Mutating a minibinder against a HEPN domain-containing protein

The binder covers a largely helical surface of its target, a HEPN domain-containing protein. Aliphatic side chains and tyrosines lie there among serine, asparagines and several acidic residues, offering both nonpolar surface and partners for hydrogen bonds and salt bridges.

Target sequence: MDEKLKSNLDKWQYKAENDIKTAQQLLESDEPVTDSVCFHAQQAVEKFLKMYLVYEGIEPVKTHIISELLVLCIKKSDDFSSLNDVNYLTEYAVSMRYPDDFYIPIVEEAEQALEDAIKVRDFVLNKINF

Starting sequence of the 89-residue minibinder: MDEALERLMRRLRRIVELYDRGETGEEVERLIDEMAEILAEQPREKAHEYIEALYELAVRIRREKGEGFAFLRFIFAALLRAVLRAFGR

The binder meets this surface with its third and fourth helices. On helix 3, H48 hydrogen-bonds to target E68, Y55 lies against target I65, N87 and T90, and R62 and R63 form salt bridges with target E91. Helix 4 runs from target Y88 toward V71 and K75.

All structures and changes in binding described here are computed from modelled interfaces, not measured. Each design adds mutations to the running best, initially the starting binder, and the target never changes.

1. I51H and R62Y alter two helix 3 residues, an isoleucine touching target E68 and an arginine bonded to target E91 and Y103. Predicted affinity decreases sharply, and the model cannot place the binder reliably. Losing the arginine's salt bridge is a plausible cause, though the two effects cannot be separated.

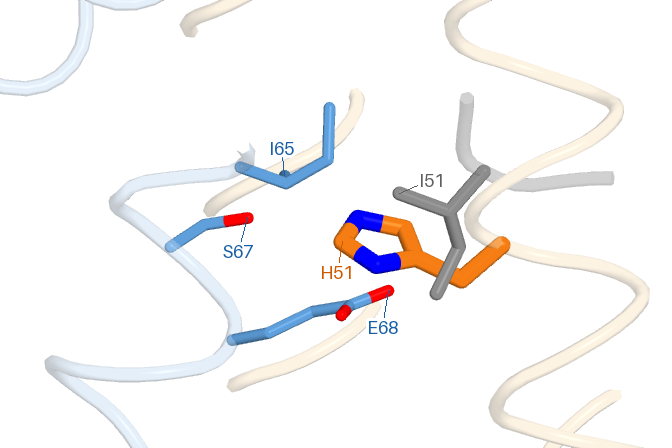
Binder mutation I51H, with the old side chain in gray, the new one in orange, and target I65, S67 and E68 in blue. These views use one predicted model apiece and draw its polar contacts as dashes; the text counts only contacts that most of the models share.

2. E67A trims a loop glutamate that has no lasting contact with the target. The mutation is predicted to stabilize the complex, and this design becomes the running best. Alanine finds no partner either, so contacts do not explain the gain. Removing a negative charge may ease repulsion from the acidic target surface.

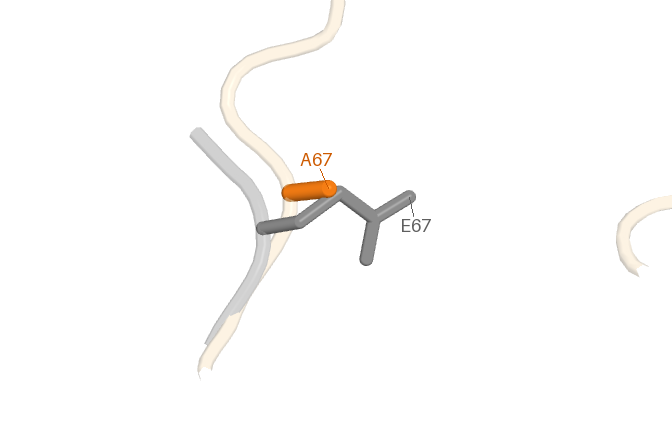
Binder mutation E67A, with no target residue near enough to draw.

3. H48F and R63V lie on helix 3, where the histidine touches target T63 and hydrogen-bonds to E68, and the arginine engages target E91, S95 and Y103. Predicted affinity decreases. The phenylalanine rests against target E68 without the hydrogen bond, and the valine only touches target D101. Nonpolar groups probably make poor partners for these carboxylates.

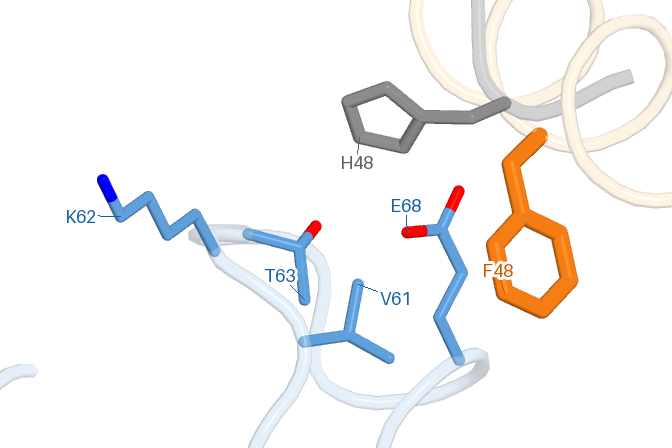
Binder mutation H48F with target V61, K62, T63 and E68.

4. L72H replaces a helix 4 leucine that leans on target E91. The change is predicted to destabilize the complex. Yet the histidine touches target Y88, E91 and Y92, hydrogen-bonding to E91 and the Y88 backbone, while binder H48 loses target T63. The added contacts may not repay the cost of fitting a rigid ring here.

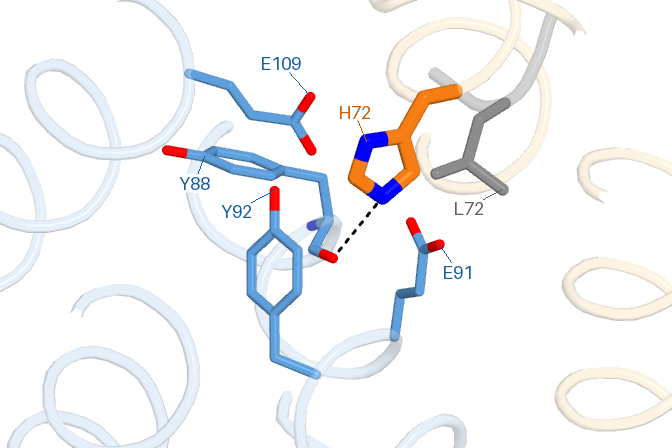
Binder mutation L72H among target Y88, E91, Y92 and E109.

5. F87K puts lysine near the end of helix 4, where phenylalanine grazes target V71 and K75. A large decrease in predicted affinity follows. The lysine touches target V71, but binder H48 and I51 lose contact with target T63 and E68, respectively. A positive charge near target K75 may be unfavorable.

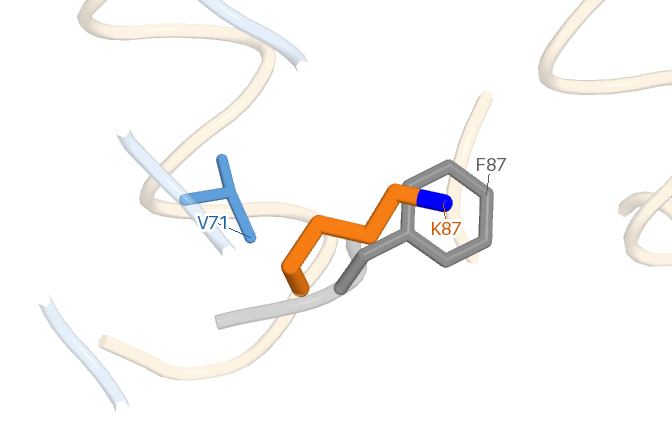
Binder mutation F87K beside target V71.

6. L84M lengthens a helix 4 side chain that sits against target V71. Predicted affinity is essentially unchanged, so leucine stays. Methionine reaches both target V71 and I74, suggesting that this nonpolar patch accepts either residue without rewarding the extra reach.

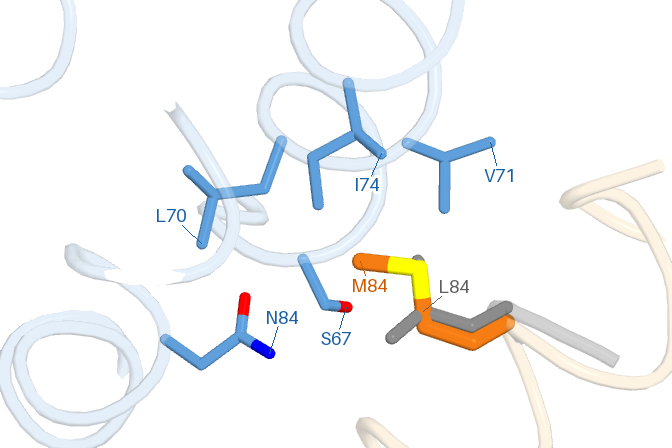
Binder mutation L84M with target S67, L70, V71, I74 and N84.

7. E52M and L72F change a helix 3 glutamate touching target I65 and the helix 4 leucine beside target E91. Together they are predicted to destabilize the complex severely, and no dependable binding arrangement emerges. A ring at binder position 72 may again fit poorly, although the methionine could also be responsible.

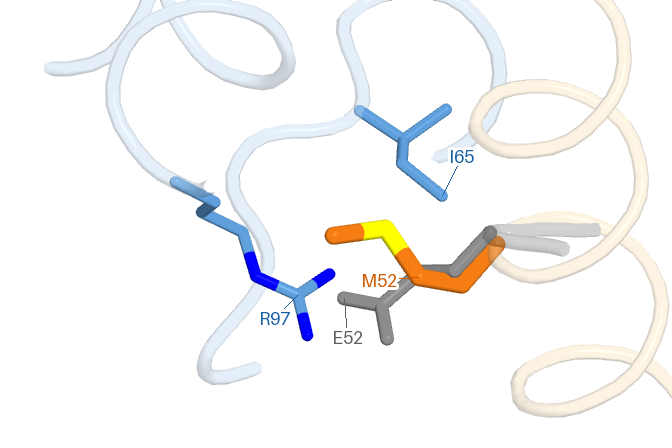
Binder mutation E52M near target I65 and R97.

8. L72R and R81E both fall on helix 4, where the leucine touches target E91 and the arginine has no persistent target partner. Predicted affinity increases greatly, and both mutations join E67A in the running best. The new arginine lies against target Y88, hydrogen-bonds to Y92 and forms a salt bridge with E109, while binder E81 stays out of contact. A long, positive side chain seems well suited to these tyrosines and acids, but neither mutation is tested alone.

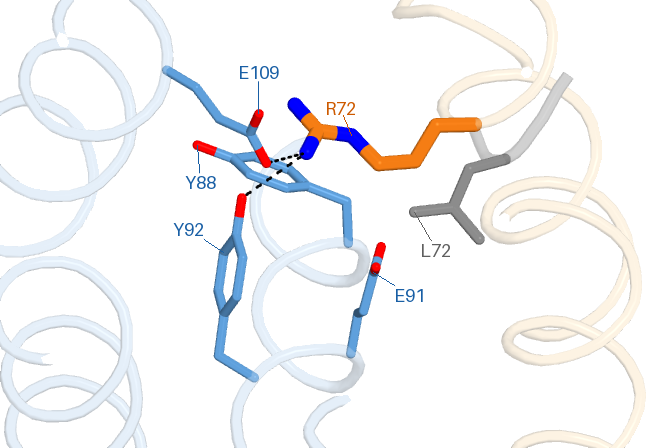
Binder mutation L72R with target Y88, E91, Y92 and E109.

9. L80R and V83A replace a helix 4 leucine touching target S67 and N84 and a nearby valine touching target S67 and V71. The pair is predicted to destabilize the complex greatly, leaving the binder's placement uncertain. Introducing a bulky charge while shrinking its neighbor probably disrupts a close fit.

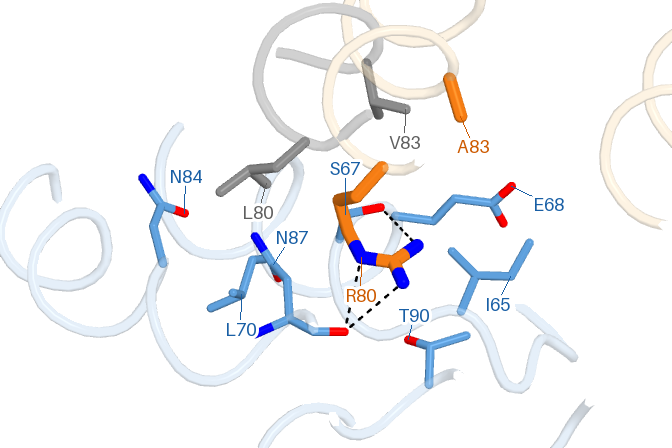
Binder mutations L80R and V83A with target residues including S67, N84 and N87.

10. E52D and L80V shorten two side chains, one on helix 3 against target I65 and one on helix 4 against target S67 and N84. Predicted affinity decreases steeply. The aspartate gains a salt bridge with target R97 and the valine touches target N87, but binder Y55 loses its hydrogen bonds to target S67 and N87. That indirect loss may outweigh the new charge pairing.

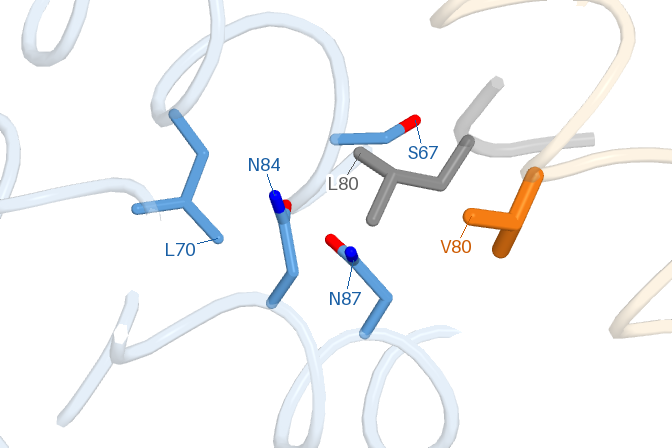
Binder mutation L80V facing target S67, L70, N84 and N87.

11. R72Q replaces the arginine engaging target Y88, Y92 and E109, and G88L replaces a loop glycine just past helix 4 that skims target V71 and K75. This design is predicted to stabilize the complex and becomes the running best. Glutamine gives up the salt bridge but still touches target Y88 and hydrogen-bonds to E91 and Y92. Leucine covers target V71, I74 and K75, and binder R73 gains a salt bridge with target D116. The benefit could come from the added nonpolar cover, the rearranged polar bonds or both.

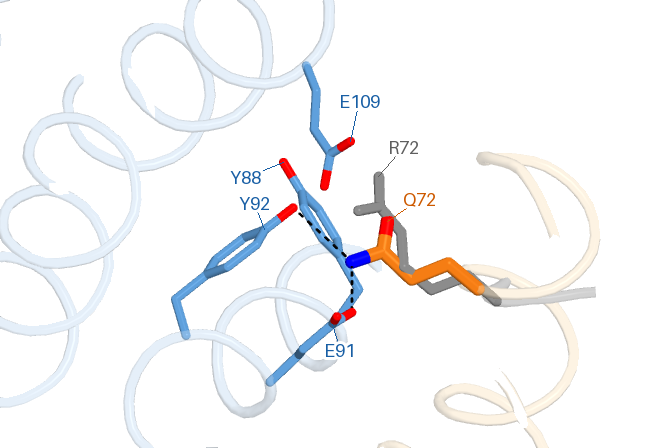
Binder mutation R72Q among target Y88, E91, Y92 and E109.

12. V83L enlarges a helix 4 valine resting on target S67. Predicted affinity holds roughly steady, and the mutation is not kept. Leucine also reaches target E68, while binder F87 loses target V71, so the gain and loss may cancel.

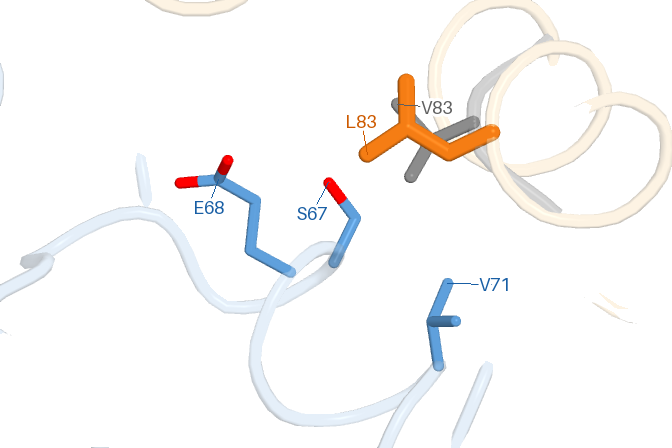
Binder mutation V83L beside target S67, E68 and V71.

13. F76H changes a helix 4 phenylalanine that touches target Y88 and E91 and has a backbone hydrogen bond with N87, while L88G removes the leucine covering target V71, I74 and K75. There is little change in predicted affinity, and the running best stands. Histidine keeps the backbone bond and lies against target N87 and Y88, whereas glycine makes only glancing contact. Unless the effects offset each other, histidine can substitute here and the loop leucine is dispensable.

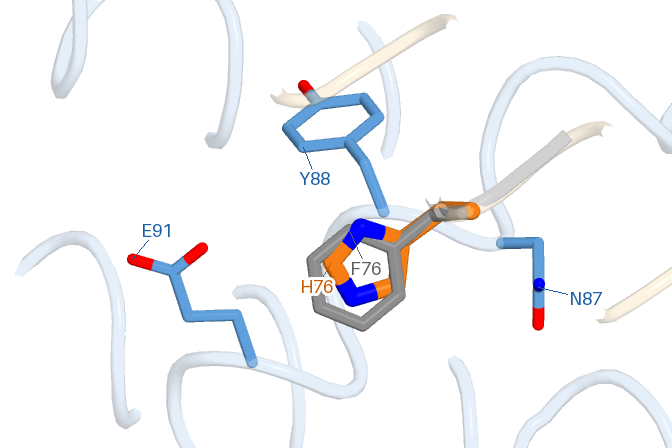
Binder mutation F76H with target N87, Y88 and E91.

14. R73H and F76I alter two helix 4 residues that touch target Y88, with the arginine also paired to target D116 and the phenylalanine meeting target N87 and E91. The combination is predicted to destabilize the complex strongly. Both new residues still touch target Y88, but the salt bridge, the backbone hydrogen bond and the contact with target E91 disappear. Any of these losses could contribute.

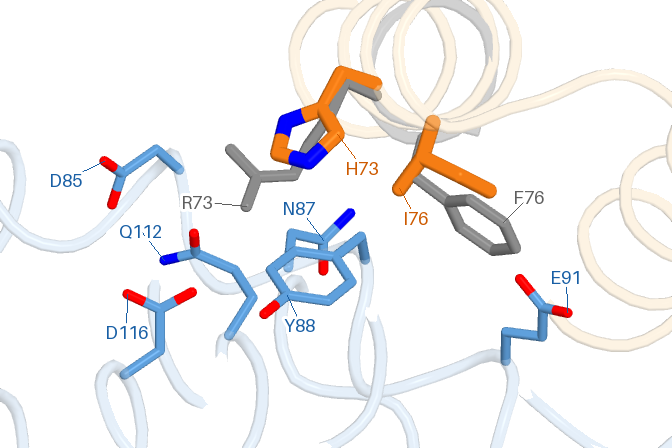
Binder mutations F76I and R73H with target residues including N87, Y88, E91 and D116.

15. R60Y replaces a helix 3 arginine that only brushes target Y98. Predicted affinity stays about level, so arginine remains. The tyrosine settles against target M96 and Y98, suggesting that extra contact at this edge is worth little.

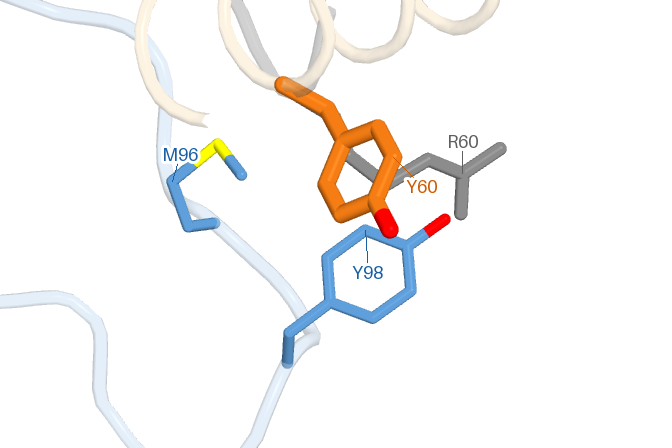
Binder mutation R60Y near target M96 and Y98.

16. I51K and Y55N change helix 3, where the isoleucine touches target I65 and E68, and the tyrosine lies on target I65, N87 and T90 while hydrogen-bonding to S67 and N87. Predicted affinity decreases dramatically, and the model finds no trustworthy arrangement. Asparagine is probably too short to replace the tyrosine's contacts, though the lysine may do harm too.

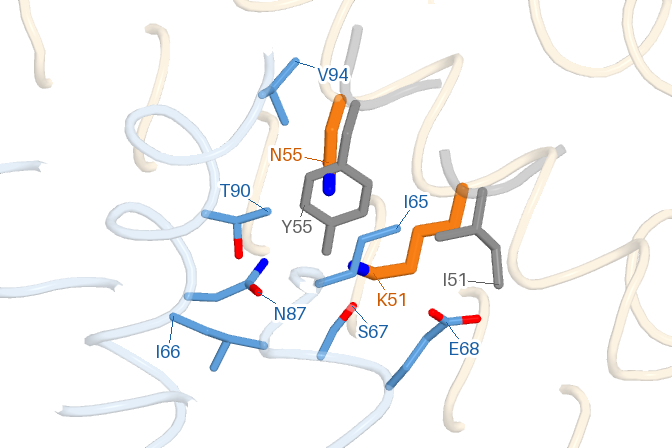
Binder mutations Y55N and I51K laid onto the earlier design's pose, with target residues including I65, S67, E68, N87 and T90.

17. F69Y adds a hydroxyl to a helix 4 ring touching target E109. The mutation is predicted to leave the complex about as stable as before and is set aside. The tyrosine touches target Q112 instead, apparently an even exchange.

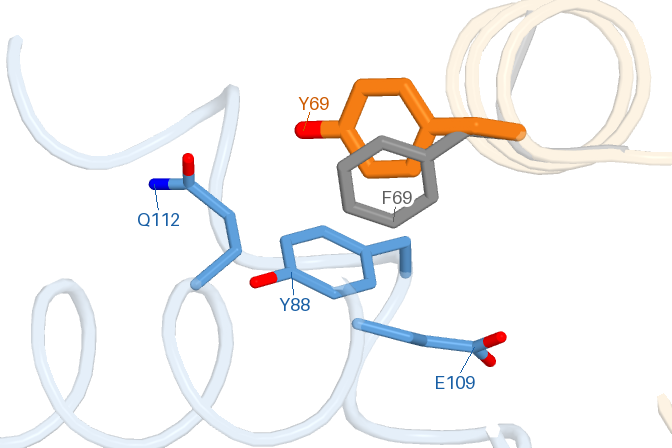
Binder mutation F69Y with target Y88, E109 and Q112.

18. Q72F replaces the glutamine that touches target Y88 and bonds to E91 and Y92, and L88A shortens the loop leucine on target V71, I74 and K75. The result is a large decrease in predicted affinity. Phenylalanine touches target Y88 and E91 without hydrogen bonds, alanine reaches only target V71, and binder R63 loses its salt bridge with target E91. Since design 13 tolerates glycine at binder position 88, the ring is the likelier cause, though it is not isolated.

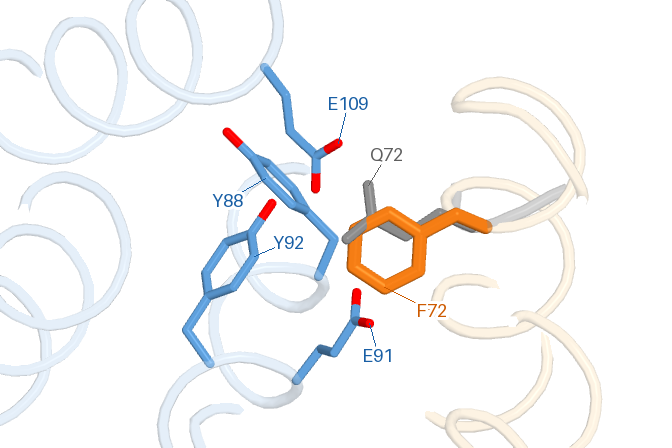
Binder mutation Q72F among target Y88, E91, Y92 and E109.

19. R60E reverses a helix 3 charge at the fringe of target Y98, and F76I replaces the helix 4 ring beside target N87, Y88 and E91. These mutations are predicted to destabilize the complex substantially. The glutamate has no lasting partner, and the isoleucine touches target N87 and Y88 but again lacks the backbone hydrogen bond. The parallel with design 14 suggests that a beta-branched residue fits poorly here, although the added negative charge may also matter.

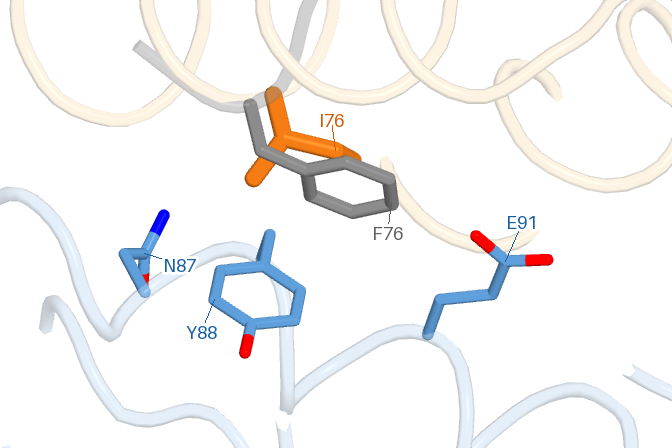
Binder mutation F76I beside target N87, Y88 and E91.

The best design overall is design 11, which differs from the start by E67A, L72Q, R81E and G88L. Its predicted affinity is far higher than the starting binder's, and its interface is modelled with confidence.

Final sequence: MDEALERLMRRLRRIVELYDRGETGEEVERLIDEMAEILAEQPREKAHEYIEALYELAVRIRREKGAGFAFQRFIFAALLEAVLRAFLR

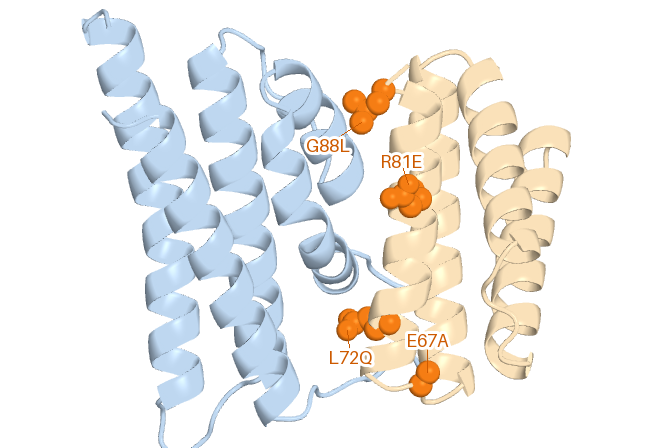
The whole final complex, with the target in pale blue, the binder in pale orange and the side chains that differ from the start as orange spheres.

On binder helix 3, the predictions favor keeping polar partners for the target's acids: H48 for target E68, and R62 and R63 for target E91. Between them, binder I51 and Y55 cover target I65, with the tyrosine also hydrogen-bonding to target S67 and N87. Most of this evidence comes from paired mutations, so individual contributions remain uncertain.

On helix 4, the predictions favor a flexible hydrogen-bonding residue, glutamine or arginine, at position 72, an arginine at 73 to meet target D116, and a flat ring at 76 beside target Y88. Binder positions 80, 83, 84 and 87 suit nonpolar side chains along the target helix bearing S67 and V71. Leucine at binder position 88 extends that cover but may be optional, and alanine is preferred to glutamate at binder loop position 67.

The modelled results argue against rings at binder position 72, isoleucine at 76, lysine at 87, and combinations that shorten or charge position 80 or remove the hydrogen bonds of binder Y55. Additional contacts alone, as at binder positions 60 and 84, need not increase predicted affinity.